Mutations in a minibinder directed at a methylated-DNA--[protein]-cysteine S-methyltransferase

The target was methylated-DNA--[protein]-cysteine S-methyltransferase from Gammaproteobacteria incertae sedis.

Target sequence: MSAHSNYQAIIASPLGPLGIVSRNEALCRIDFLPEDTALSPPADAAARRAAAQLRRYFGEPGWSFSLPLRPAGTPFQQSVWRQLQQIPAGQTRSYGHIARALDSGPRAVGNACRANPLPIVIPCHRVVAANGPGGYAGRTEGRNMEIKRWLLAHEGIAP

Starting binder sequence: MPRFRVVYELPSGGRVTLRSDPAFDDDPDAASLAARLRDRRTGREYWFYVYRDPDRPDDPDEFRLNVLTRRRGRYRRSEYRIRAR

Predicted complex (target, then binder):
């Protein structure tokens, strides 16, 4: 769900401009923005820290994020997102693997992954179907699947 | 006027020029740039990312360049140390 947002930073990335929303010293949301969006420097310390670490990640695919996060979501969504954060760069897990860890089903895990407000930092791209990458931020092909394939390739995983 | 400029020569003979973003000219720790290109001769796609070398924080002219390429569904990643002047 997109909001009318006042981004605290808009930074360049290989995936186009990224909008960073921070509040109360924590990172709340990352949005993929249109290619022609004007960049803007971080307006607060949380956005500055997030921007710096995202730049490190795009340079060093093995970078582990260390940022205060405040993604809005249900307790179940939060539990899925915590599981995602345990997946190291360069590795993947299946939806079924995550589901078993939470005594849940793969469809519920997939829904929580699609609801992830902090892509890249909470690495929903590292959850894949048993026979391929599966969906990303939705079920359709196109831009979202391109982002997932790019992130996996950046991390050295053949998409 | 851009703070720095990086020129990358494609294997096919074309050139890509990467320039710093003026919005970040006053923040040397934030200097980075990104570009995307499709080489029409080969069909190869390129994603470029230039950023300050974290191992050389005292040298403002030391950068790294990441290049991710894709052709026929296959990806390759390369990294280079570069000087932007």
């Amino acid at each position: 769900m997109s909001a009318h947002s006042n981004y605290q930073a808009i930074i360049a990335s290989p995936l186009g401009p990224l909008g960073i929303v921070s509040r109360n010293e924590a990172l709340c949301r990352i949005d993929f923005l249109p290619e022609d969006t004007a960049l803007s420097p971080p307006a607060d310390a949380a956005a500055r820290r997030a921007a710096a670490q995202l730049r490190r990640y795009f340079g060093e695919p093995g970078w582990s994020f260390s940022l205060p996060l405040r993604p809005a979501g249900t307790p179940f969504q939060q539990s899925v997102w915590r599981q995602l954060q345990q997946i190291p760069a360069g590795q993947t897990r299946s939806y079924g693997h995550i589901a078993r860890a939470l005594d849940s089903g793969p469809r519920a895990v997939g829904n929580a992954c699609r609801a992830n407000p902090l892509p890249i930092v909470i690495p929903c791209h590292r959850v894949v179907a048993a026979n391929g990458p599966g969906g990303y931020a939705g079920r359709t092909e196109g831009r979202n699947m391109e982002i997932k394939r790019w992130l996996l390739a950046h991390e050295g995983i053949a998409p | 006027m851009p703070r720095f400029r990086v020129v990358y020569e494609l294997p096919s003979g074309g050139r890509v020029t990467l320039r710093s973003d003026p919005a970040f000219d006053d923040d040397p720790d934030a200097a980075s740039l990104a570009a995307r290109l499709r080489d029409r001769r080969t069909g190869r796609e390129y994603w470029f990312y230039v950023y300050r070398d974290p191992d050389r924080p005292d040298d403002p002219d030391e950068f790294r360049l990441n290049v991710l390429t894709r052709r026929r569904g296959r990806y390759r990643r390369s990294e280079y140390r570069i000087r932007a002047r």

All structures and effects on binding described here were predicted computationally, and none was measured.

Step 1. Following p.Ala34Thr/p.Tyr49Val/p.Asn66Phe, the binder was predicted to bind much more weakly than the starting design, which served as the reference. In that design, three binder strands supplied these residues: Ala34 touched target Ser13, Tyr49 lay against target Pro14, Arg55 and Phe58, and Asn66 hydrogen-bonded to the target backbone at Phe58 and Gly59. The variant could not be placed reliably. Valine lacks tyrosine's reach and phenylalanine lacks asparagine's polar amide, so either could have contributed.

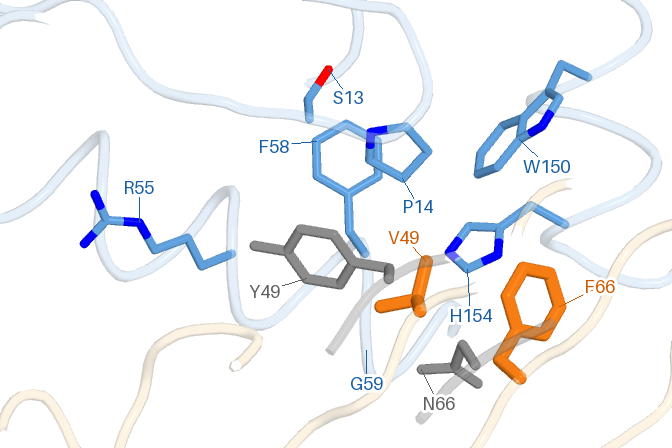
Binder p.Tyr49Val/p.Asn66Phe near target Pro14, Phe58 and Gly59, with old side chains gray, new ones orange and target residues blue. Each close-up shows one of several predicted models, with close polar atoms joined by dashes; the discussion ignores those that don't recur across predictions.

Step 2. The combination p.Tyr51Phe/p.Arg70Ile/p.Glu79Gln greatly weakened predicted binding. Binder Tyr51 had hydrogen-bonded to the backbone of target Gly59, binder Arg70 had paired with target Glu146, and binder Glu79 had only grazed the target. No dependable pose emerged, perhaps because a hydroxyl and a positive charge were removed together.

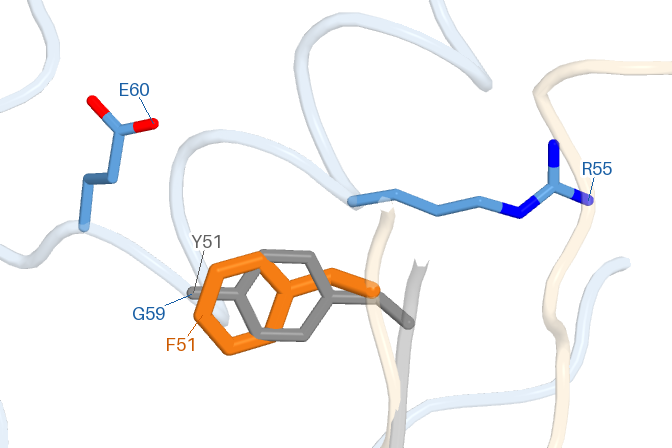
Binder p.Tyr51Phe near target Arg55, Gly59 and Glu60.

Step 3. For p.Asp21Trp/p.Ser32Phe/p.Tyr49Arg, the computed verdict was strongly unfavorable. Binder loop residues Asp21 and Ser32 had made only marginal contact with target Leu39 and Arg55, respectively. The binding mode became uncertain. Replacing the binder's Tyr49 ring with a positive charge near target Arg55 was a plausible cause, as was the added bulk in the loops.

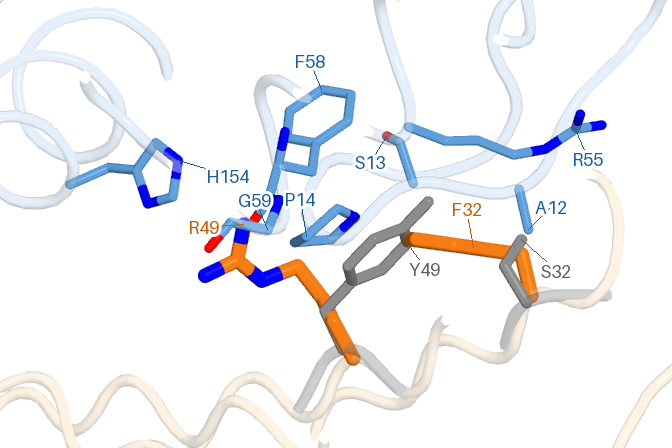
Binder p.Tyr49Arg/p.Ser32Phe, overlaid on the reference pose near target Pro14, Arg55 and Phe58.

Step 4. With p.Leu68Gln/p.Arg77Asp/p.Glu79Ile, the binder was expected to bind far more weakly. Binder Leu68 had rested on Trp150 and Ala153 of a target helix, while binder Arg77 had reached the backbone of target Gly59 and touched Pro61. Aspartate is short and cannot donate arginine's hydrogen bonds, but without a credible pose its effect could not be separated from the others.

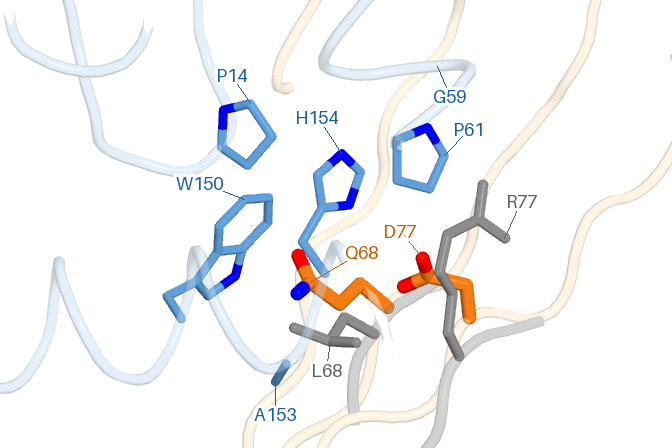
Binder p.Leu68Gln/p.Arg77Asp, overlaid on the reference pose near target Gly59, Pro61, Trp150 and Ala153.

Step 5. The pair p.Ala30Arg/p.Leu68Arg sharply weakened modelled binding, and the complex was again poorly defined. Binder Ala30, in a loop, had lain just within reach of target Arg55, so arginine there may have been repelled. Binder Arg68 would have brought a long, charged side chain to the largely nonpolar surface of target Trp150 and Ala153.

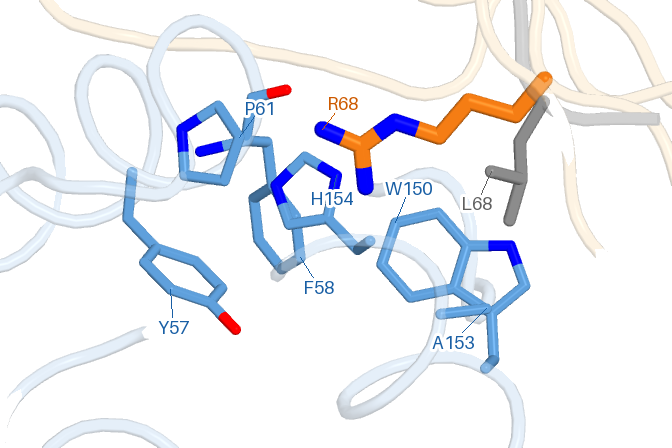
Binder p.Leu68Arg, overlaid on the reference pose near target Trp150, Ala153 and His154.

Step 6. Looking at p.Ala34Thr/p.Tyr51Leu/p.Glu79Arg, the predicted verdict was strongly unfavorable. Binder Thr34 lost the contact with target Ser13, and binder Leu51 touched target Gly59 without hydrogen-bonding to it. Binder Asn66 also lost its bond to target Phe58. Binder Arg79 and Arg64 both formed salt bridges with target Glu60, but these apparently did not offset the losses.

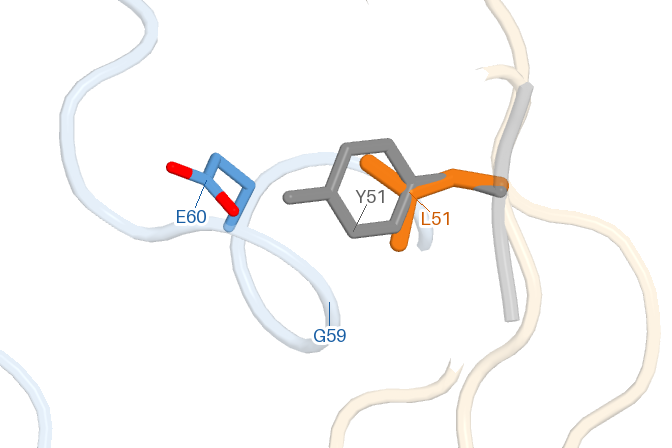
Binder p.Tyr51Leu near target Gly59 and Glu60, with the reference overlaid on the new pose.

Step 7. Following p.Asp29His/p.Tyr75Glu, the binder was predicted to bind much more weakly and had no well-defined pose. Binder Asp29 had scarcely touched the target, whereas the strand residue Tyr75 had covered target Arg149, Ala153 and Pro159. Loss of that broad ring seemed the likelier cause, although it was not tested alone.

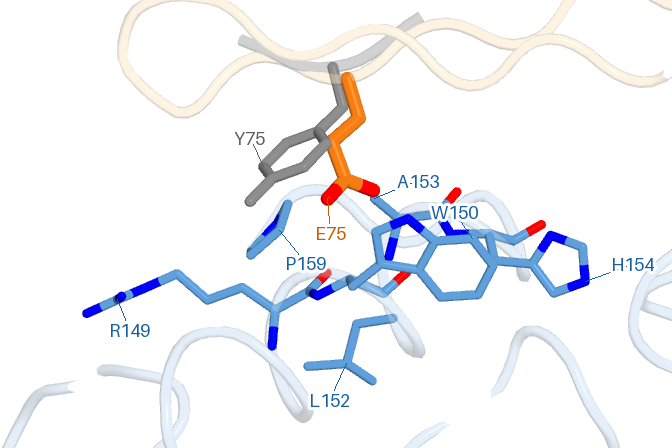
Binder p.Tyr75Glu, overlaid on the reference pose near target Arg149, Ala153 and Pro159.

Step 8. Introducing p.Tyr51Phe/p.Pro54Gly/p.Arg77Lys weakened predicted binding. Binder Phe51 lay against target Arg56, Gly59 and Glu60 but made no hydrogen bond, and binder Gly54 kept little of proline's contact with target Arg56. Binder Lys77 bonded to the backbone of target His154 instead of Gly59. The binder shifted and its Phe24 left target Leu39 and Pro41, suggesting that the lost bonds had helped to position it.

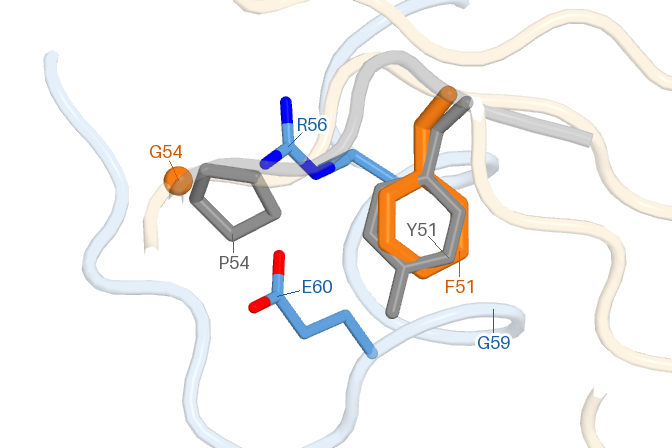
Binder p.Tyr51Phe/p.Pro54Gly near target Arg56, Gly59 and Glu60, with the reference overlaid on the new pose.

Step 9. For p.Ala30Phe/p.Glu79Arg, the computed verdict was favorable. Where alanine had hardly reached the target, binder Phe30 spread across target Pro42, Arg48, Ala51, Ala52 and Arg55, a surface whose methyl groups and arginine stems suit an aromatic ring. Binder Arg79 took over the contact with target Pro61 from Arg77, which bonded to the backbone of target His154. Binder Arg64 paired with target Glu60, possibly helped by removal of the negative charge at binder position 79. Neither mutation was isolated, and both were carried into the new reference.

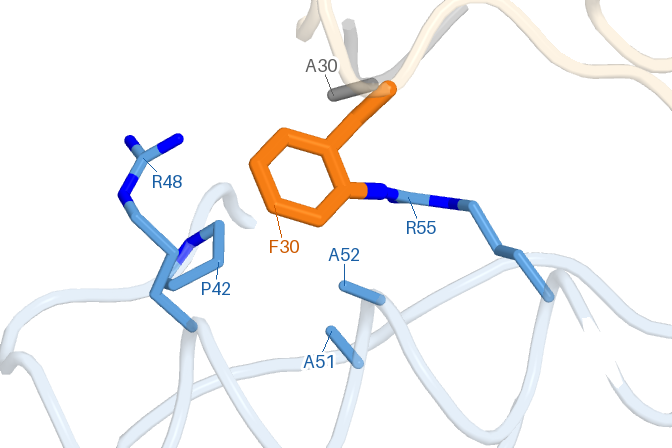
Binder p.Ala30Phe near target Pro42, Arg48, Ala51, Ala52 and Arg55.

Step 10. After p.Phe30Asp/p.Ala34Thr/p.Leu68Ile, the binder was expected to bind far more weakly than the new reference. Binder Asp30 formed a salt bridge with target Arg55 but gave up the ring's other contacts. Nearby, binder Asp21 and Phe24 left target Leu39, and binder Asp27 lost its bridge to target Arg48. Binder Thr34 and Ile68 kept their partners and added target Pro14 and His154, respectively, so the loosened loop was the more evident explanation.

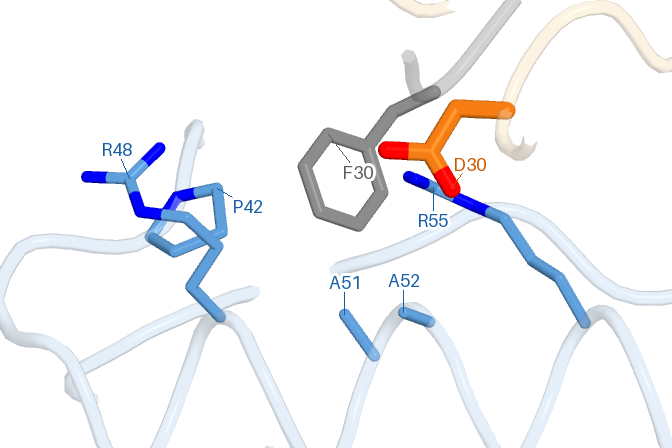
Binder p.Phe30Asp near target Pro42, Arg48, Ala51, Ala52 and Arg55.

Step 11. The pair p.Phe30Asp/p.Tyr75Asp greatly weakened modelled binding. The binder moved, leaving its Asp30 only brushing target Arg56. Binder Asp75 hydrogen-bonded to target Trp150 but no longer covered Ala153 and Pro159. Small charged groups appeared to be poor substitutes for these two rings.

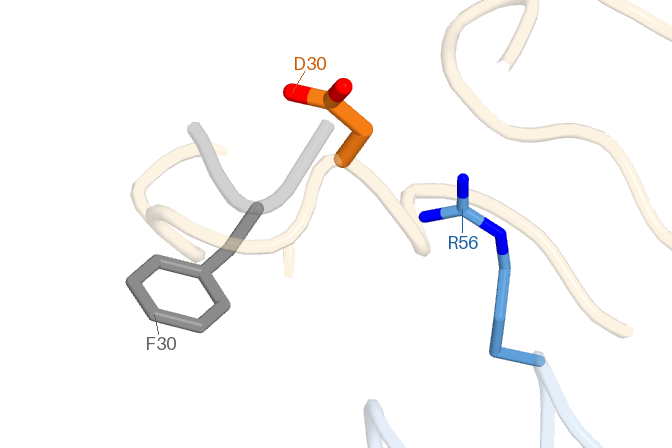
Binder p.Phe30Asp near target Arg56, with the reference overlaid on the new pose.

Step 12. Looking at p.Phe24Gln/p.Leu68His, the predicted verdict was strongly unfavorable. Binder Phe24 had lain along the target loop Leu39, Ser40 and Pro41, whereas Gln24 only grazed target Arg55 in a displaced pose. The bridge from binder Asp27 to target Arg48 also broke. Binder His68 still touched target Trp150 and added His154, which pointed toward the loss of the nonpolar loop anchor.

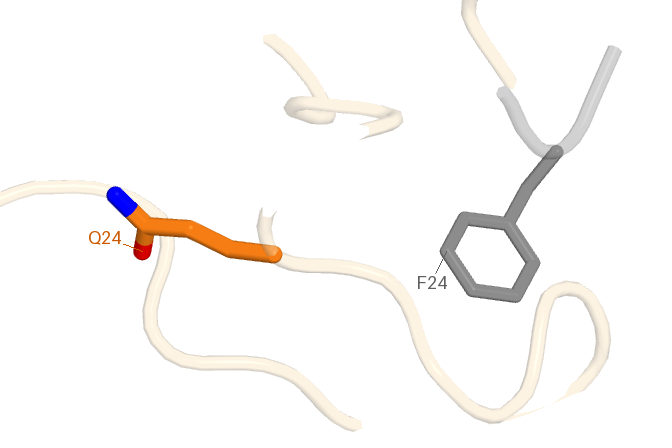
Binder p.Phe24Gln, with the reference overlaid on the new pose and no target residue close enough to draw.

Step 13. Following p.Asn66Gln/p.Arg79His, the binder was predicted to bind more weakly. Binder Gln66 kept the backbone bond to target Phe58 but lost that to Gly59, suggesting that the shorter amide fitted better. Binder His79 no longer rested on target Pro61, and the bridge between binder Arg64 and target Glu60 disappeared.

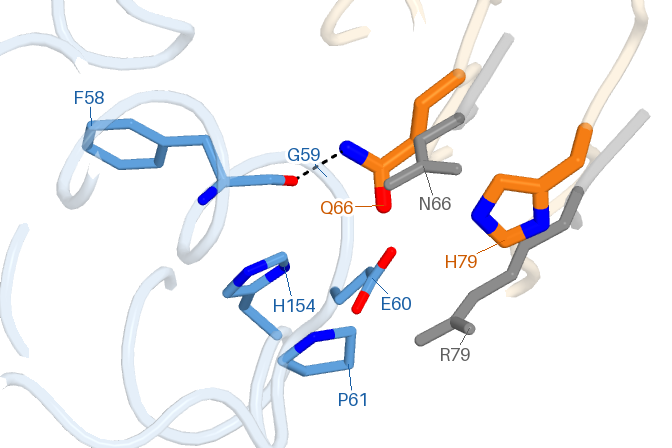
Binder p.Asn66Gln/p.Arg79His near target Phe58, Gly59, Glu60 and Pro61.

Step 14. The combination p.Ala23Ser/p.Phe30Tyr/p.Arg79Glu weakened computed binding. Binder Ser23 lost alanine's faint contact with target Leu39 and Pro41. Binder Tyr30 kept the ring's partners except target Pro42 and added a backbone hydrogen bond with target Arg55. Restoring binder Glu79 returned a negative charge to the vicinity of target Glu60, and binder Arg77 lost its bond to target His154, which may have contributed.

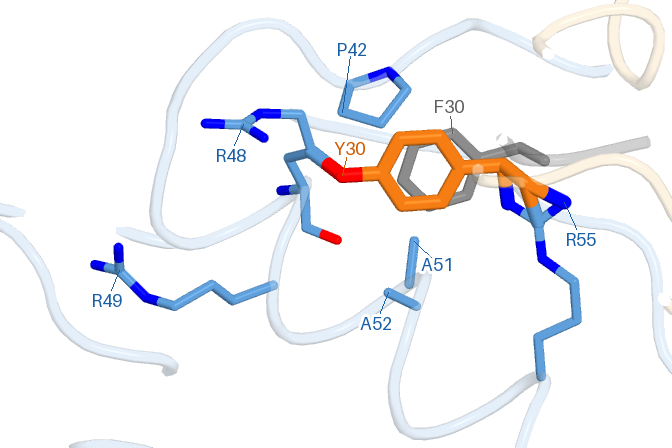
Binder p.Phe30Tyr near target Pro42, Arg48, Ala51, Ala52 and Arg55.

Step 15. For p.Asp21Lys/p.Asp29Glu, the modelled verdict was unfavorable. Binder Asp21 had touched target Leu39, and binder Asp29 had just reached target Arg55. Neither replacement held a lasting contact, but these small losses did not clearly explain the result.

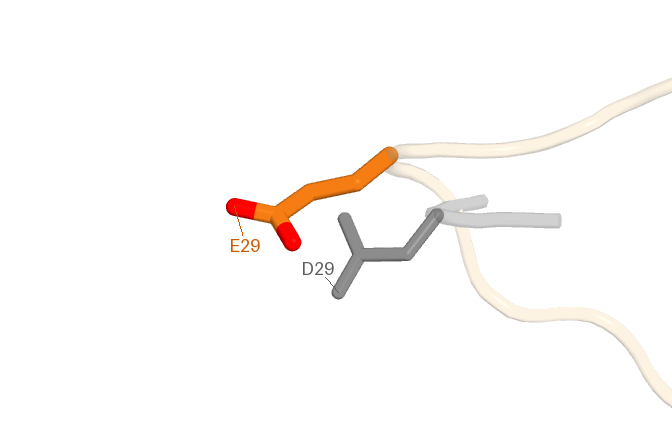
Binder p.Asp29Glu, with the reference overlaid on the new pose and no target residue close enough to draw.

Step 16. With p.Trp47Met/p.Tyr49Gln, the binder was expected to bind much more weakly. Binder Trp47 had spanned target Pro14 and Trp150, while its strand neighbor Tyr49 had covered target Pro14, Arg55, Phe58 and Gly59. No reliable pose remained, probably because two flexible side chains could not reproduce the flat surface that the rings had offered to target Pro14.

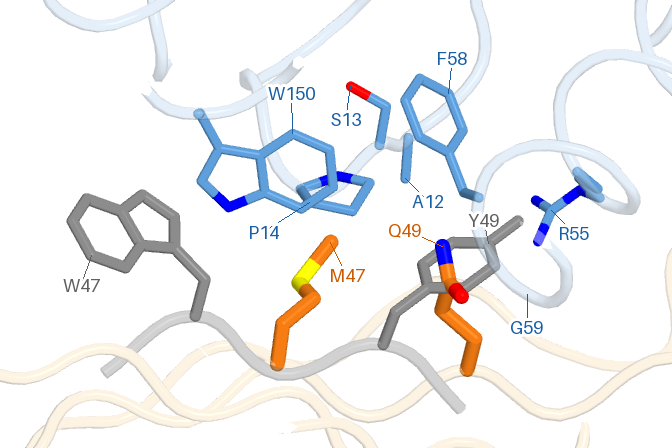
Binder p.Trp47Met/p.Tyr49Gln near target Pro14, Arg55, Phe58 and Trp150.

Step 17. Introducing p.Glu45Arg/p.Tyr49Phe/p.Leu68Thr strengthened predicted binding. Binder Glu45 had made no stable contact in the reference and had faced the like charge of target Glu146 in the starting design, whereas Arg45 formed a salt bridge with it. Binder Phe49 kept all of tyrosine's contacts, suggesting that the hydroxyl was dispensable, and binder Thr68 still touched target Trp150. Binder Arg36 gained a bridge to target Glu35 and a bond to the backbone of Leu15. The charge reversal was a plausible but unproven source of the gain, and all three mutations entered the reference.

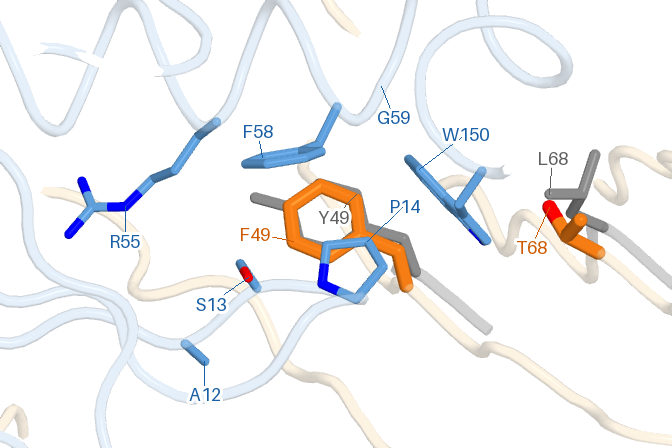
Binder p.Tyr49Phe/p.Leu68Thr near target Pro14, Arg55, Phe58 and Trp150.

Step 18. Looking at p.Asp27Asn/p.Ala34Pro/p.Arg45Gln, the computed verdict was strongly unfavorable. The neutral amides at binder positions 27 and 45 lost the salt bridges to target Arg48 and Glu146, respectively. Binder Pro34 lost contact with target Ala12 and Ser13 and may have distorted its strand. Binder Arg36 paired with target Glu146 instead, but lost its bond to target Leu15 and came near the like charge of target Arg143.

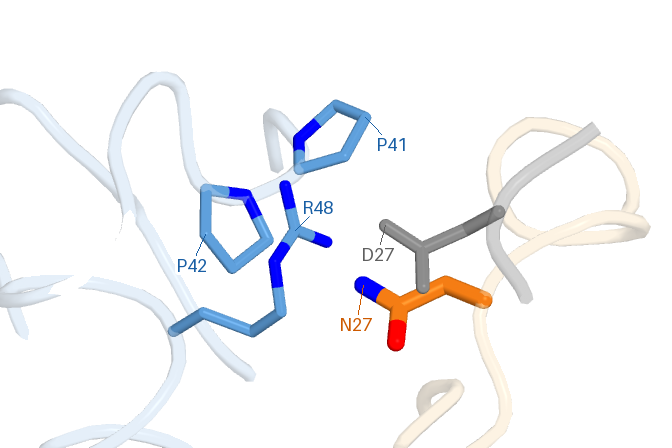
Binder p.Asp27Asn near target Pro41, Pro42 and Arg48.

The best design was that of step 17, carrying p.Ala30Phe/p.Glu45Arg/p.Tyr49Phe/p.Leu68Thr/p.Glu79Arg. Its interface was modelled with confidence, and it was predicted to bind far more strongly than the starting design.

Final binder sequence: MPRFRVVYELPSGGRVTLRSDPAFDDDPDFASLAARLRDRRTGRRYWFFVYRDPDRPDDPDEFRLNVTTRRRGRYRRSRYRIRAR

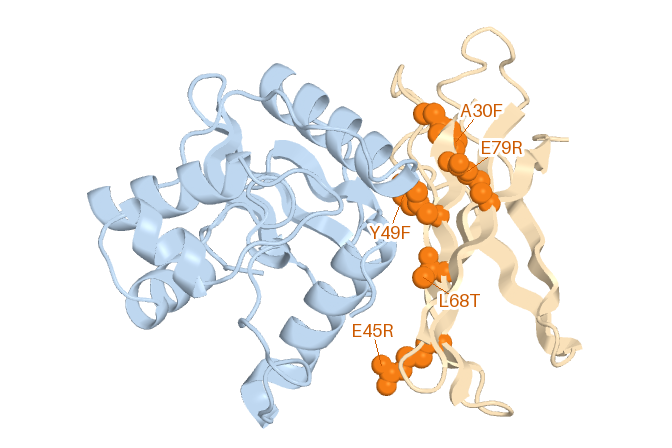
The final complex, with the target pale blue, the binder pale orange and side chains that differ from the start as orange spheres.

Although no mutation was tested alone, the predictions favored aromatic binder residues at positions 47 and 49 over target Pro14, at 24 against target Leu39 to Pro41, and at 75 over target Ala153 and Pro159. Binder Phe30 was also favored, with the caveat that its contacts were not seen in the final model, where binder Pro28 and Asp29 engaged target Arg48. The target backbone at Phe58 and Gly59 was best served by the hydrogen bonds of binder Tyr51 and Asn66, and that at Ala153 and His154 by binder Arg77.

The preferred charges were complementary: binder Arg45, Arg79 and Arg36 faced target Glu146, Glu60 and Glu35, respectively, and binder Asp27 faced target Arg48. Alanine at binder position 34 and leucine or threonine at 68 sufficed, while the other replacements there appeared only in variants with weaker predicted binding. The predictions argued against exchanging interface rings for nonaromatic side chains, removing hydrogen bonds to the target backbone, or neutralizing the paired charges.